Mutations in a minibinder designed against a Streptomyces peptidase A2 domain-containing protein

The target was a peptidase A2 domain-containing protein from Streptomyces.

Target sequence: MVGDRDDPSASRTSPGAARDVPLRVIERDGRTLAFVPVSIEGRGPFSFALDTGASTSVVGEEVADRVGLERTGERRSVSGIIGTGEVPVARVDRWEVGEIRLDPGEVTVIDLGPPRGSRGIQGLLGSDVLSDFGSITVDYDDGTLTLPAT

Starting binder sequence: DDDDLKYELVSSEVIKSKSLKKIKKIIKKFKKKYNLKKKFPVSKNGIIFKFFDPKNGQDIYLKLYIDGEYIDKKGKLRTKYTLVIDSYKKKNQ

Folding the sequences together gives this model.
């Protein structure tokens, strides 16, 4: 029966609103991951996982090379579970999450491994980006990341 | 995106542990057995070790993540870990 699905008032969604970003929730290796589409320098979209533990957003090395991101020559110290390491930094001049343009900035470039099937991660969208929006809402059931209007 | 055409996943293993010490022991065994090519933290929540197995021509990724938290029997908040071990070989190279 498709009658209920045909009710246009069944949802109060803003179809195509710039504030809503599609979010794919994937179970992988016993982990729940939330992915959003990120476009970089007109290429993509690429699958980025949300990771508030990343103070600088991460672009996978293959993506950075495909897009042609310019390495700045800086190496940034990143602290993790088992000590620290230094990773290359690149500049991003134009990037979007969904249809929402992000400010130009810097990302770290890390070999995240091949993004094969549902196991691949092409980047991490970190707190550097997410904190700029202030309040964000993740709806795991509806598959939506809601960001405030800029 | 050509990633599926460039690489073949040969094996995948998932190890869950409440002991970071046991996880470190596993990583140490890989360091003794294979060539460590790169080690880098990804975030506060994860770190990746990339190894190369010259015998089989394979790239091996050990990806260590924080997998959640639990309350131990003394009431303290502790961390759970997941170690994913993926081995790849390139197609057509």
């Amino acid at each position: 029966m498709v009658g209920d699905r045909d009710d246009p008032s069944a949802s109060r969604t803003s179809p195509g609103a710039a504030r809503d970003v599609p979010l794919r929730v994937i179970e992988r290796d016993g982990r729940t991951l939330a992915f959003v589409p990120v476009s970089i320098e007109g290429r993509g979209p690429f699958s980025f996982a949300l990771d508030t533990g990343a103070s600088t957003s991460v672009v996978g090395e293959e993506v950075a090379d495909r897009v042609g991101l310019e390495r700045t020559g800086e190496r940034r110290s990143v602290s993790g579970i088992i000590g620290t390491g230094e990773v290359p930094v690149a500049r991003v001049d134009r990037w979007e999450v969904g249809e929402i343009r992000l400010d130009p900035g810097e990302v770290t470039v890390i070999d995240l491994g091949p993004p094969r099937g549902s196991r691949g991660i092409q980047g991490l969208l970190g707190s550097d980006v997410l904190s700029d929006f202030g309040s964000i809402t993740v709806d795991y059931d509806d598959g939506t990341l809601t960001l405030p209007a800029t | 995106d050509d990633d599926d055409l460039k690489y073949e996943l040969v094996s995948s293993e998932v190890i869950k542990s409440k002991s970071l010490k046991k996880i470190k022991k596993i990583i140490k065994k890989f360091k003794k057995k294979y060539n460590l090519k790169k080690k880098f933290p990804v975030s506060k929540n994860g770190i990746i070790f990339k190894f190369f197995d010259p015998k089989n021509g394979q790239d091996i990724y050990l990806k260590l993540y924080i997998d959640g938290e639990y309350i131990d029997k003394k009431g303290k908040l502790r961390t759970k870990y997941t170690l994913v071990i993926d081995s790849y070989k390139k197609k057509n190279q």

All structures and binding outcomes described here were computed predictions, and none was measured.

The first round changed the binder's tyrosine 65 to phenylalanine and tyrosine 88 to tryptophan, and the variant came out ahead in the prediction. Phe65 still lay against the target's Arg31, while Trp88 kept the contact with target Pro114 and extended it to Arg116, plausibly through its larger ring. Binder Phe49 also met target Ile82. Both mutations entered the template, the best design so far, on which each new variant was built.

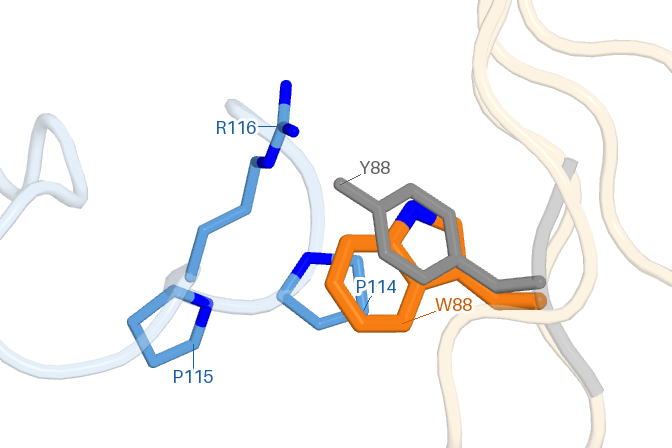
Tyrosine 88 to tryptophan beside target Pro114, Pro115 and Arg116, with the old side chain gray, the new one orange and target residues blue. In every panel, a dashed line is a polar contact in that particular model; the text follows the consensus of the predictions, so the two can differ.

Round two changed lysine 24 to serine and valine 42 to serine, and came out far behind the template. Lys24 had rested on the target's Ile82 and Val42 on its Leu124; with small, polar serines, the binder could not be placed reliably. Lost nonpolar contact was a likely cause.

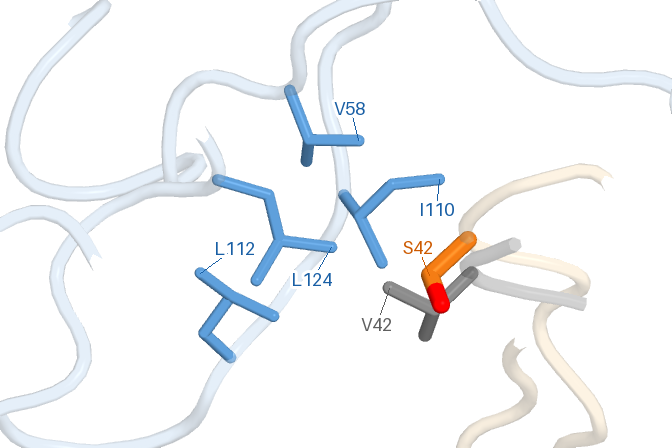
Valine 42 to serine, with target Val58, Ile110, Leu112 and Leu124.

In round three, phenylalanine 65 to aspartate and isoleucine 66 to tryptophan left the design behind in the prediction. Binder Asp65 and Asp67 both formed salt bridges with target Arg31, and Trp66 kept the contact with target Ile81. The new charge pairs perhaps failed to offset a lost ring at 65 or extra bulk at 66.

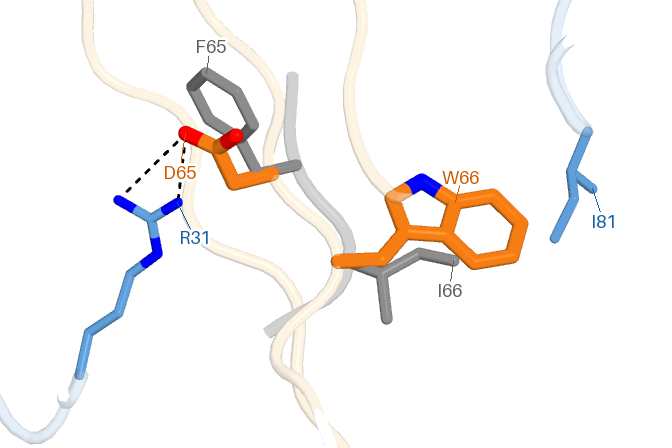
Phenylalanine 65 to aspartate and isoleucine 66 to tryptophan, with target Arg31 and Ile81.

Round four combined serine 43 to phenylalanine, phenylalanine 65 to aspartate and valine 84 to threonine. It came out far behind, with no dependable binding position. Ser43 had hydrogen-bonded to the target's Asp51, close against its Gly53 and Ala54, where phenylalanine could supply no hydroxyl and probably lacked room. Losing the Phe65 ring beside target Arg31 may have contributed, whereas Val84 had only grazed target Arg116.

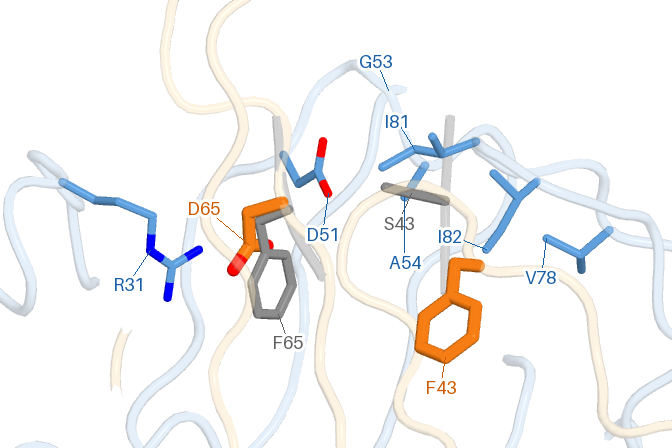
Serine 43 to phenylalanine and phenylalanine 65 to aspartate, overlaid on the earlier pose near target Arg31, Asp51, Gly53 and Ala54.

Isoleucine 48 to methionine, lysine 63 to tyrosine and tyrosine 81 to valine made up round five, which fell far behind in the prediction. In the template, Ile48 lay against target Leu112, Lys63 hydrogen-bonded to that residue's backbone, and Tyr81 lightly touched target Ile81. The variant's placement was too uncertain to show which mutation was responsible.

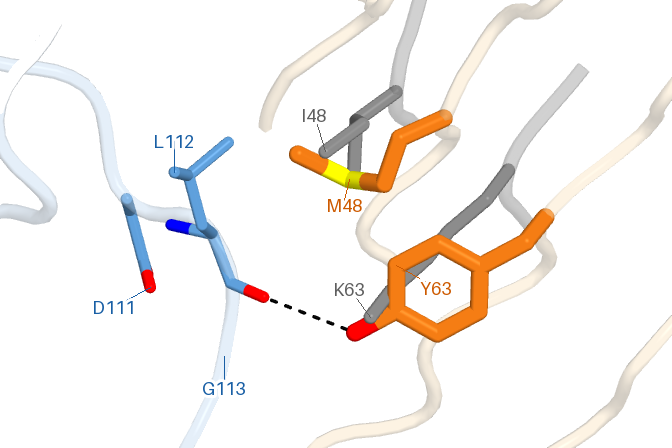
Lysine 63 to tyrosine and isoleucine 48 to methionine, with target Asp111, Leu112 and Gly113.

Round six changed lysine 44 to isoleucine, aspartate 86 to glutamate and tryptophan 88 to tyrosine, and came out behind. Ile44 preserved the loop's backbone hydrogen bond with target Gly53, and Tyr88 still met target Pro114 and Arg116. Position 86 switched its salt bridge from the target's Arg116 to its Arg28. These modest differences did not clearly explain the decline.

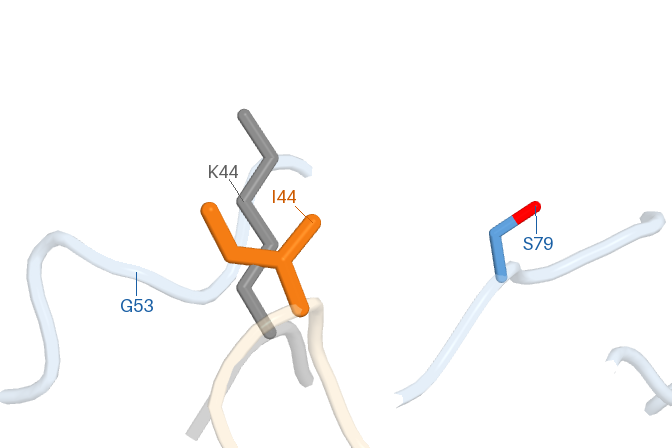
Lysine 44 to isoleucine, with target Gly53 and Ser79.

With lysine 37 to leucine and lysine 63 to tyrosine, round seven came out ahead. Tyr63, on the fourth strand, retained the hydrogen bond to the backbone of target Leu112 and added packing against that leucine, a double role suited to a ring bearing a hydroxyl. Position 37 made no lasting target contact before or after, so Tyr63 was the likelier contributor, although it was not tested alone. Both mutations joined the template.

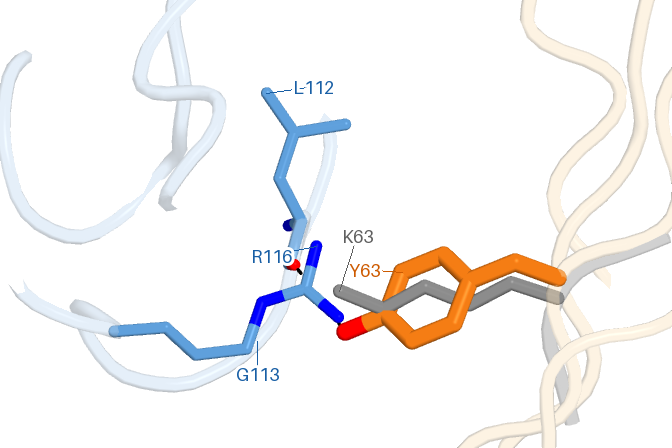
Lysine 63 to tyrosine, with target Leu112, Gly113 and Arg116.

Round eight introduced tyrosine 7 to leucine, valine 14 to alanine and lysine 50 to arginine, and came out about level with the template, which was retained. Leu7 still met target Pro114, Ala14 still met target Asp29, and Arg50 preserved the salt bridge to target Asp111. Each replacement apparently did its predecessor's job.

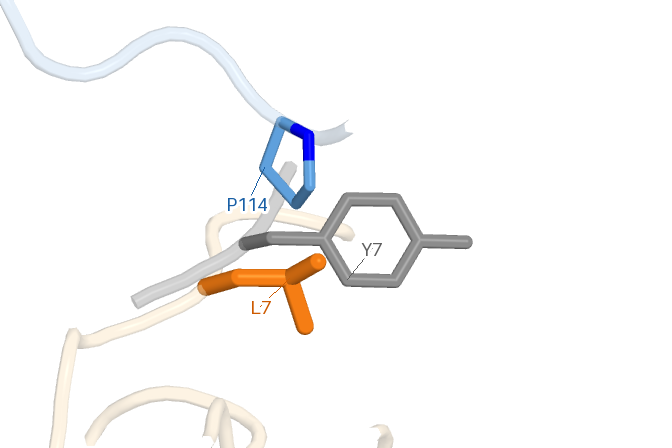
Tyrosine 7 to leucine, with target Pro114.

In round nine, lysine 16 to aspartate, lysine 44 to glutamate and aspartate 86 to glutamate put the variant far behind. Position 16 lost its hydrogen bond to the backbone of target Asp29, position 44 bonded to target Ser55 instead of Gly53, and position 86 lost target Arg116. Binder Ser43 and Asn45 also lost their hydrogen bonds to target Asp51. The combined negative charge may have unsettled the binder near these target aspartates.

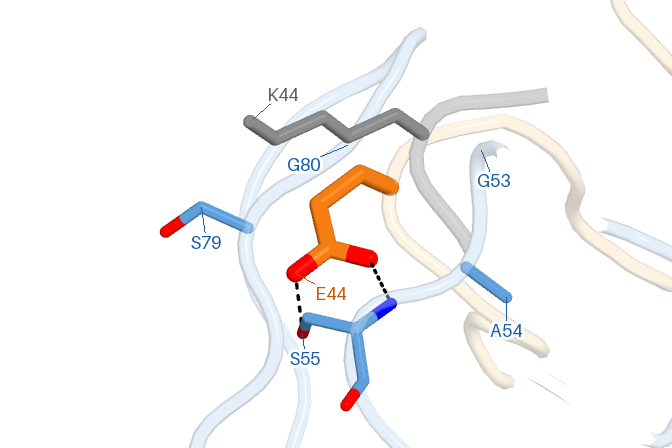
Lysine 44 to glutamate, with target Gly53, Ala54 and Ser55.

Round ten paired lysine 44 to isoleucine with aspartate 86 to isoleucine and came out behind in the prediction. The backbone bond to target Gly53 survived, but uncharged Ile86 could not form the salt bridge with target Arg116, and binder Leu20 left target Ile82. Since Ile44 also featured in round six, either mutation could have carried the cost.

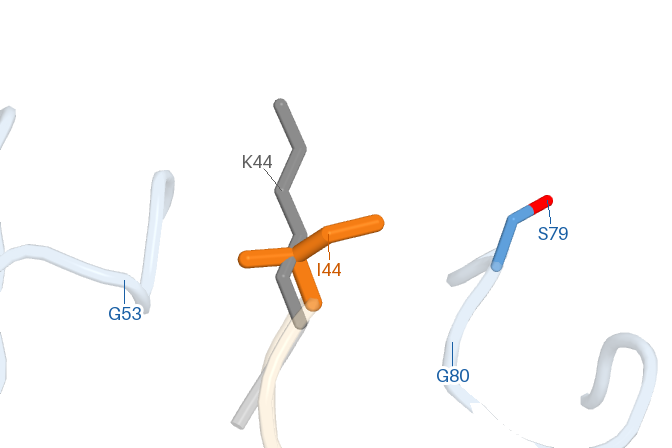
Lysine 44 to isoleucine, with target Gly53, Ser79 and Gly80.

Valine 14 to proline and phenylalanine 40 to serine brought round eleven out ahead. Contact with target Asp29 became fainter at position 14, and Ser40 only skimmed target Val87 and Ile110, where the ring had covered Ile110 and Asp111. Binder Leu20 lost target Ile82, while binder Lys38 gained a salt bridge to target Glu61. That bridge may have helped, but the contacts explained the gain poorly. This variant became the template.

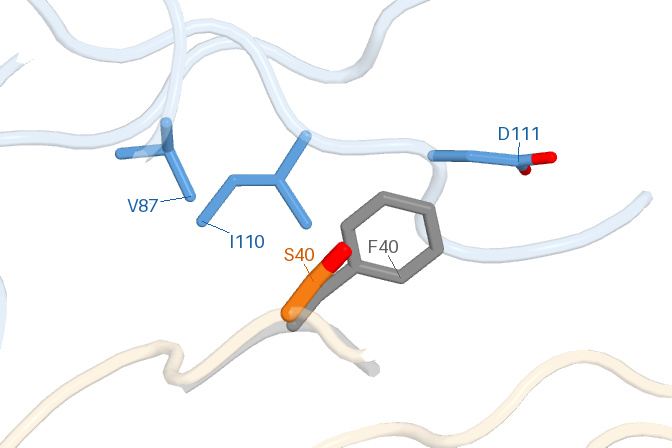
Phenylalanine 40 to serine, with target Val87, Ile110 and Asp111.

Round twelve changed asparagine 45 to glycine, tyrosine 61 to asparagine and tryptophan 88 to leucine, and came out far behind. Asn45 had hydrogen-bonded to target Asp51, Tyr61 had bonded to target Asp111 while lying along Gly113 and Pro114, and Trp88 had covered target Pro114 and Arg116. None of the smaller replacements held a stable contact. The binder shifted and Ser43 lost its bond to target Asp51, suggesting that too many anchors had gone at once.

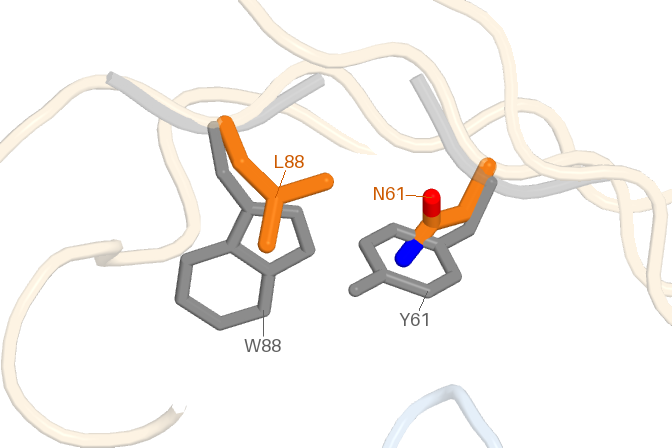
Tyrosine 61 to asparagine and tryptophan 88 to leucine, with the old binder overlaid on the new pose and no target residue near enough to draw.

In round thirteen, aspartate 3 to serine and lysine 44 to aspartate made little difference to the prediction, and the template stood. Ser3 gave up a salt bridge with target Arg66, and Asp44 lost the backbone bond to target Gly53. Neither interaction therefore seemed essential, and an acid at 44 seemed insufficient by itself to explain round nine.

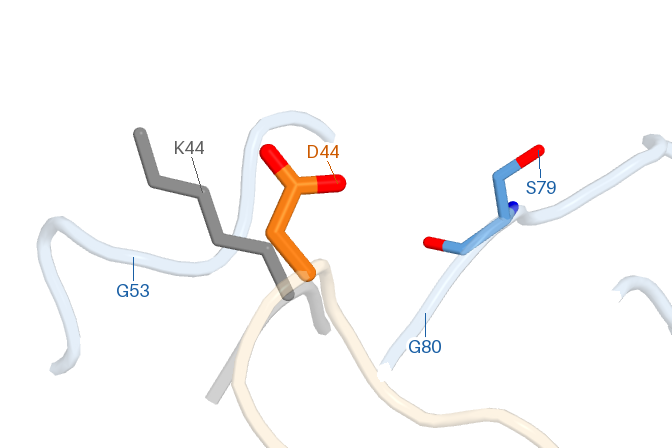
Lysine 44 to aspartate, with target Gly53, Ser79 and Gly80.

Round fourteen, lysine 24 to valine with aspartate 86 to glutamine, came out roughly even and was not carried forward. Val24, on the helix, scarcely reached target Ile82, and Gln86 lost the bridge to target Arg116. A new salt bridge from binder Lys38 to target Asp111 may have compensated, or the lost contacts may have mattered little.

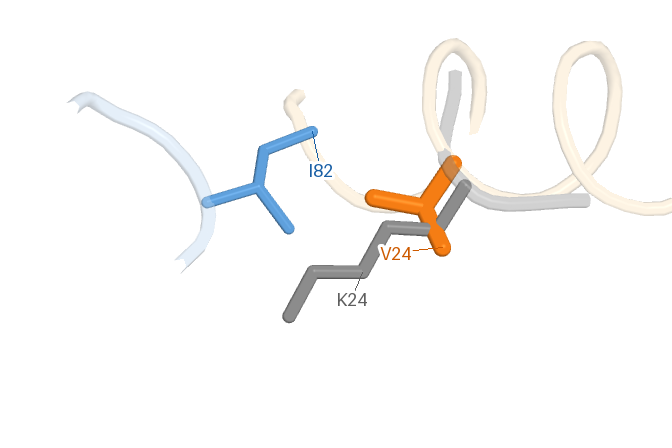
Lysine 24 to valine, with target Ile82.

Round fifteen changed glycine 46 to leucine, isoleucine 47 to serine and threonine 82 to leucine, and came out ahead in the prediction. Where Ile47 had merely brushed target Ile82, Ser47 hydrogen-bonded to the backbone of target Ile81 and Ile82, illustrating that even a hydrophobic loop offers polar partners. Binder Leu82 gained contact with target Arg31, and binder Phe65 with target Ile121, while position 46 remained peripheral. Binder Leu20 moved from target Ile81 to Ile82, and binder Val42 lost target Leu124. The three mutations could not be credited separately, and all entered the template.

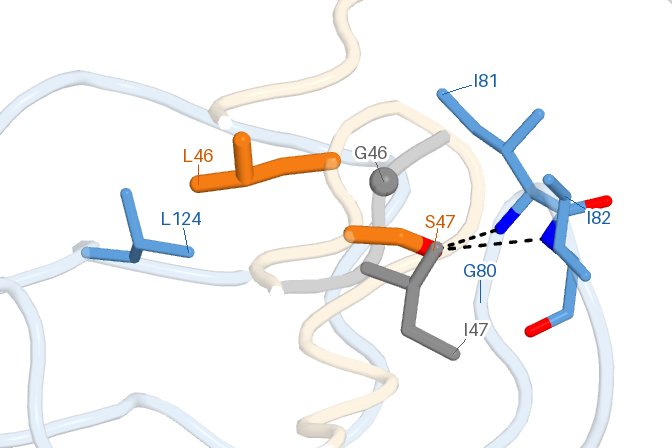
Isoleucine 47 to serine and glycine 46 to leucine, with target Gly80, Ile81, Ile82 and Leu124.

With serine 43 to tyrosine and aspartate 86 to tryptophan, round sixteen came out far behind. Tyr43 reached target Val58 and Val78 but forfeited the hydrogen bond to target Asp51, and neighbouring binder Lys44 lost target Gly53. Trp86 exchanged the bridge to target Arg116 for a hydrogen bond to target Asp29. As in round four, a large ring at 43 was the suspected, though unisolated, cause.

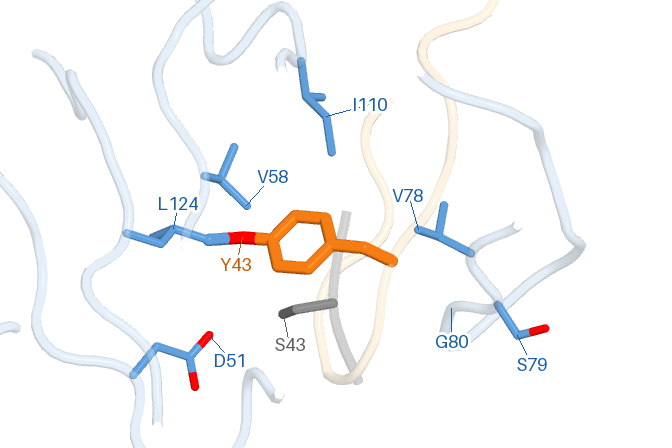
Serine 43 to tyrosine, with target Asp51, Val58 and Val78.

The best design overall was that of round fifteen, which came out far ahead of the starting binder and had a confidently predicted interface. It carried Pro14, Leu37, Ser40, Leu46, Ser47, Tyr63, Phe65, Leu82 and Trp88.

Final binder sequence: DDDDLKYELVSSEPIKSKSLKKIKKIIKKFKKKYNLLKKSPVSKNLSIFKFFDPKNGQDIYLYLFIDGEYIDKKGKLRTKYLLVIDSWKKKNQ

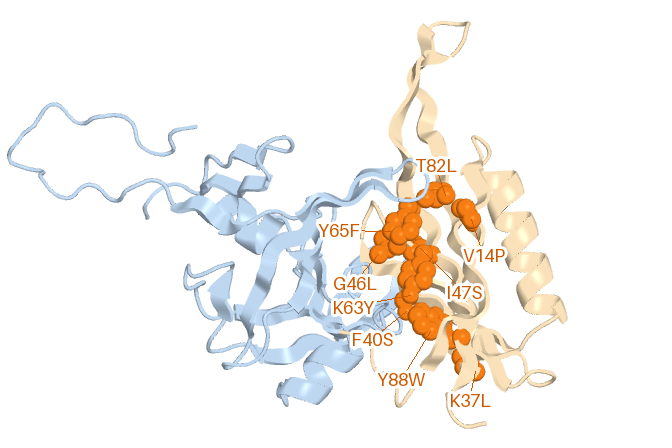
The final complex, with the target pale blue, the binder pale orange and side chains that differ from the start as orange spheres.

Taken together, the predictions favored small polar side chains where the target offered hydrogen bonds: binder Ser43 and Asn45 at target Asp51, and Ser47 at the backbone of target Ile81 and Ile82. Along the target loop from Asp111 to Arg116, they favored aromatic binder residues at 61, 63 and 88, aliphatic ones at 42 and 48, and a positive charge at 50. Nonpolar binder residues at 49, 64 and 66 covered target Ile81 and Ile82, and those at 65 and 82 lay against target Arg31. Binder positions 3, 7, 14 and 40 tolerated change. Although mutations were always tested in combination, the predictions argued against bulky rings at 43, serine at 42, aspartate at 16 or 65, and shrinking positions 45, 61 and 88 together.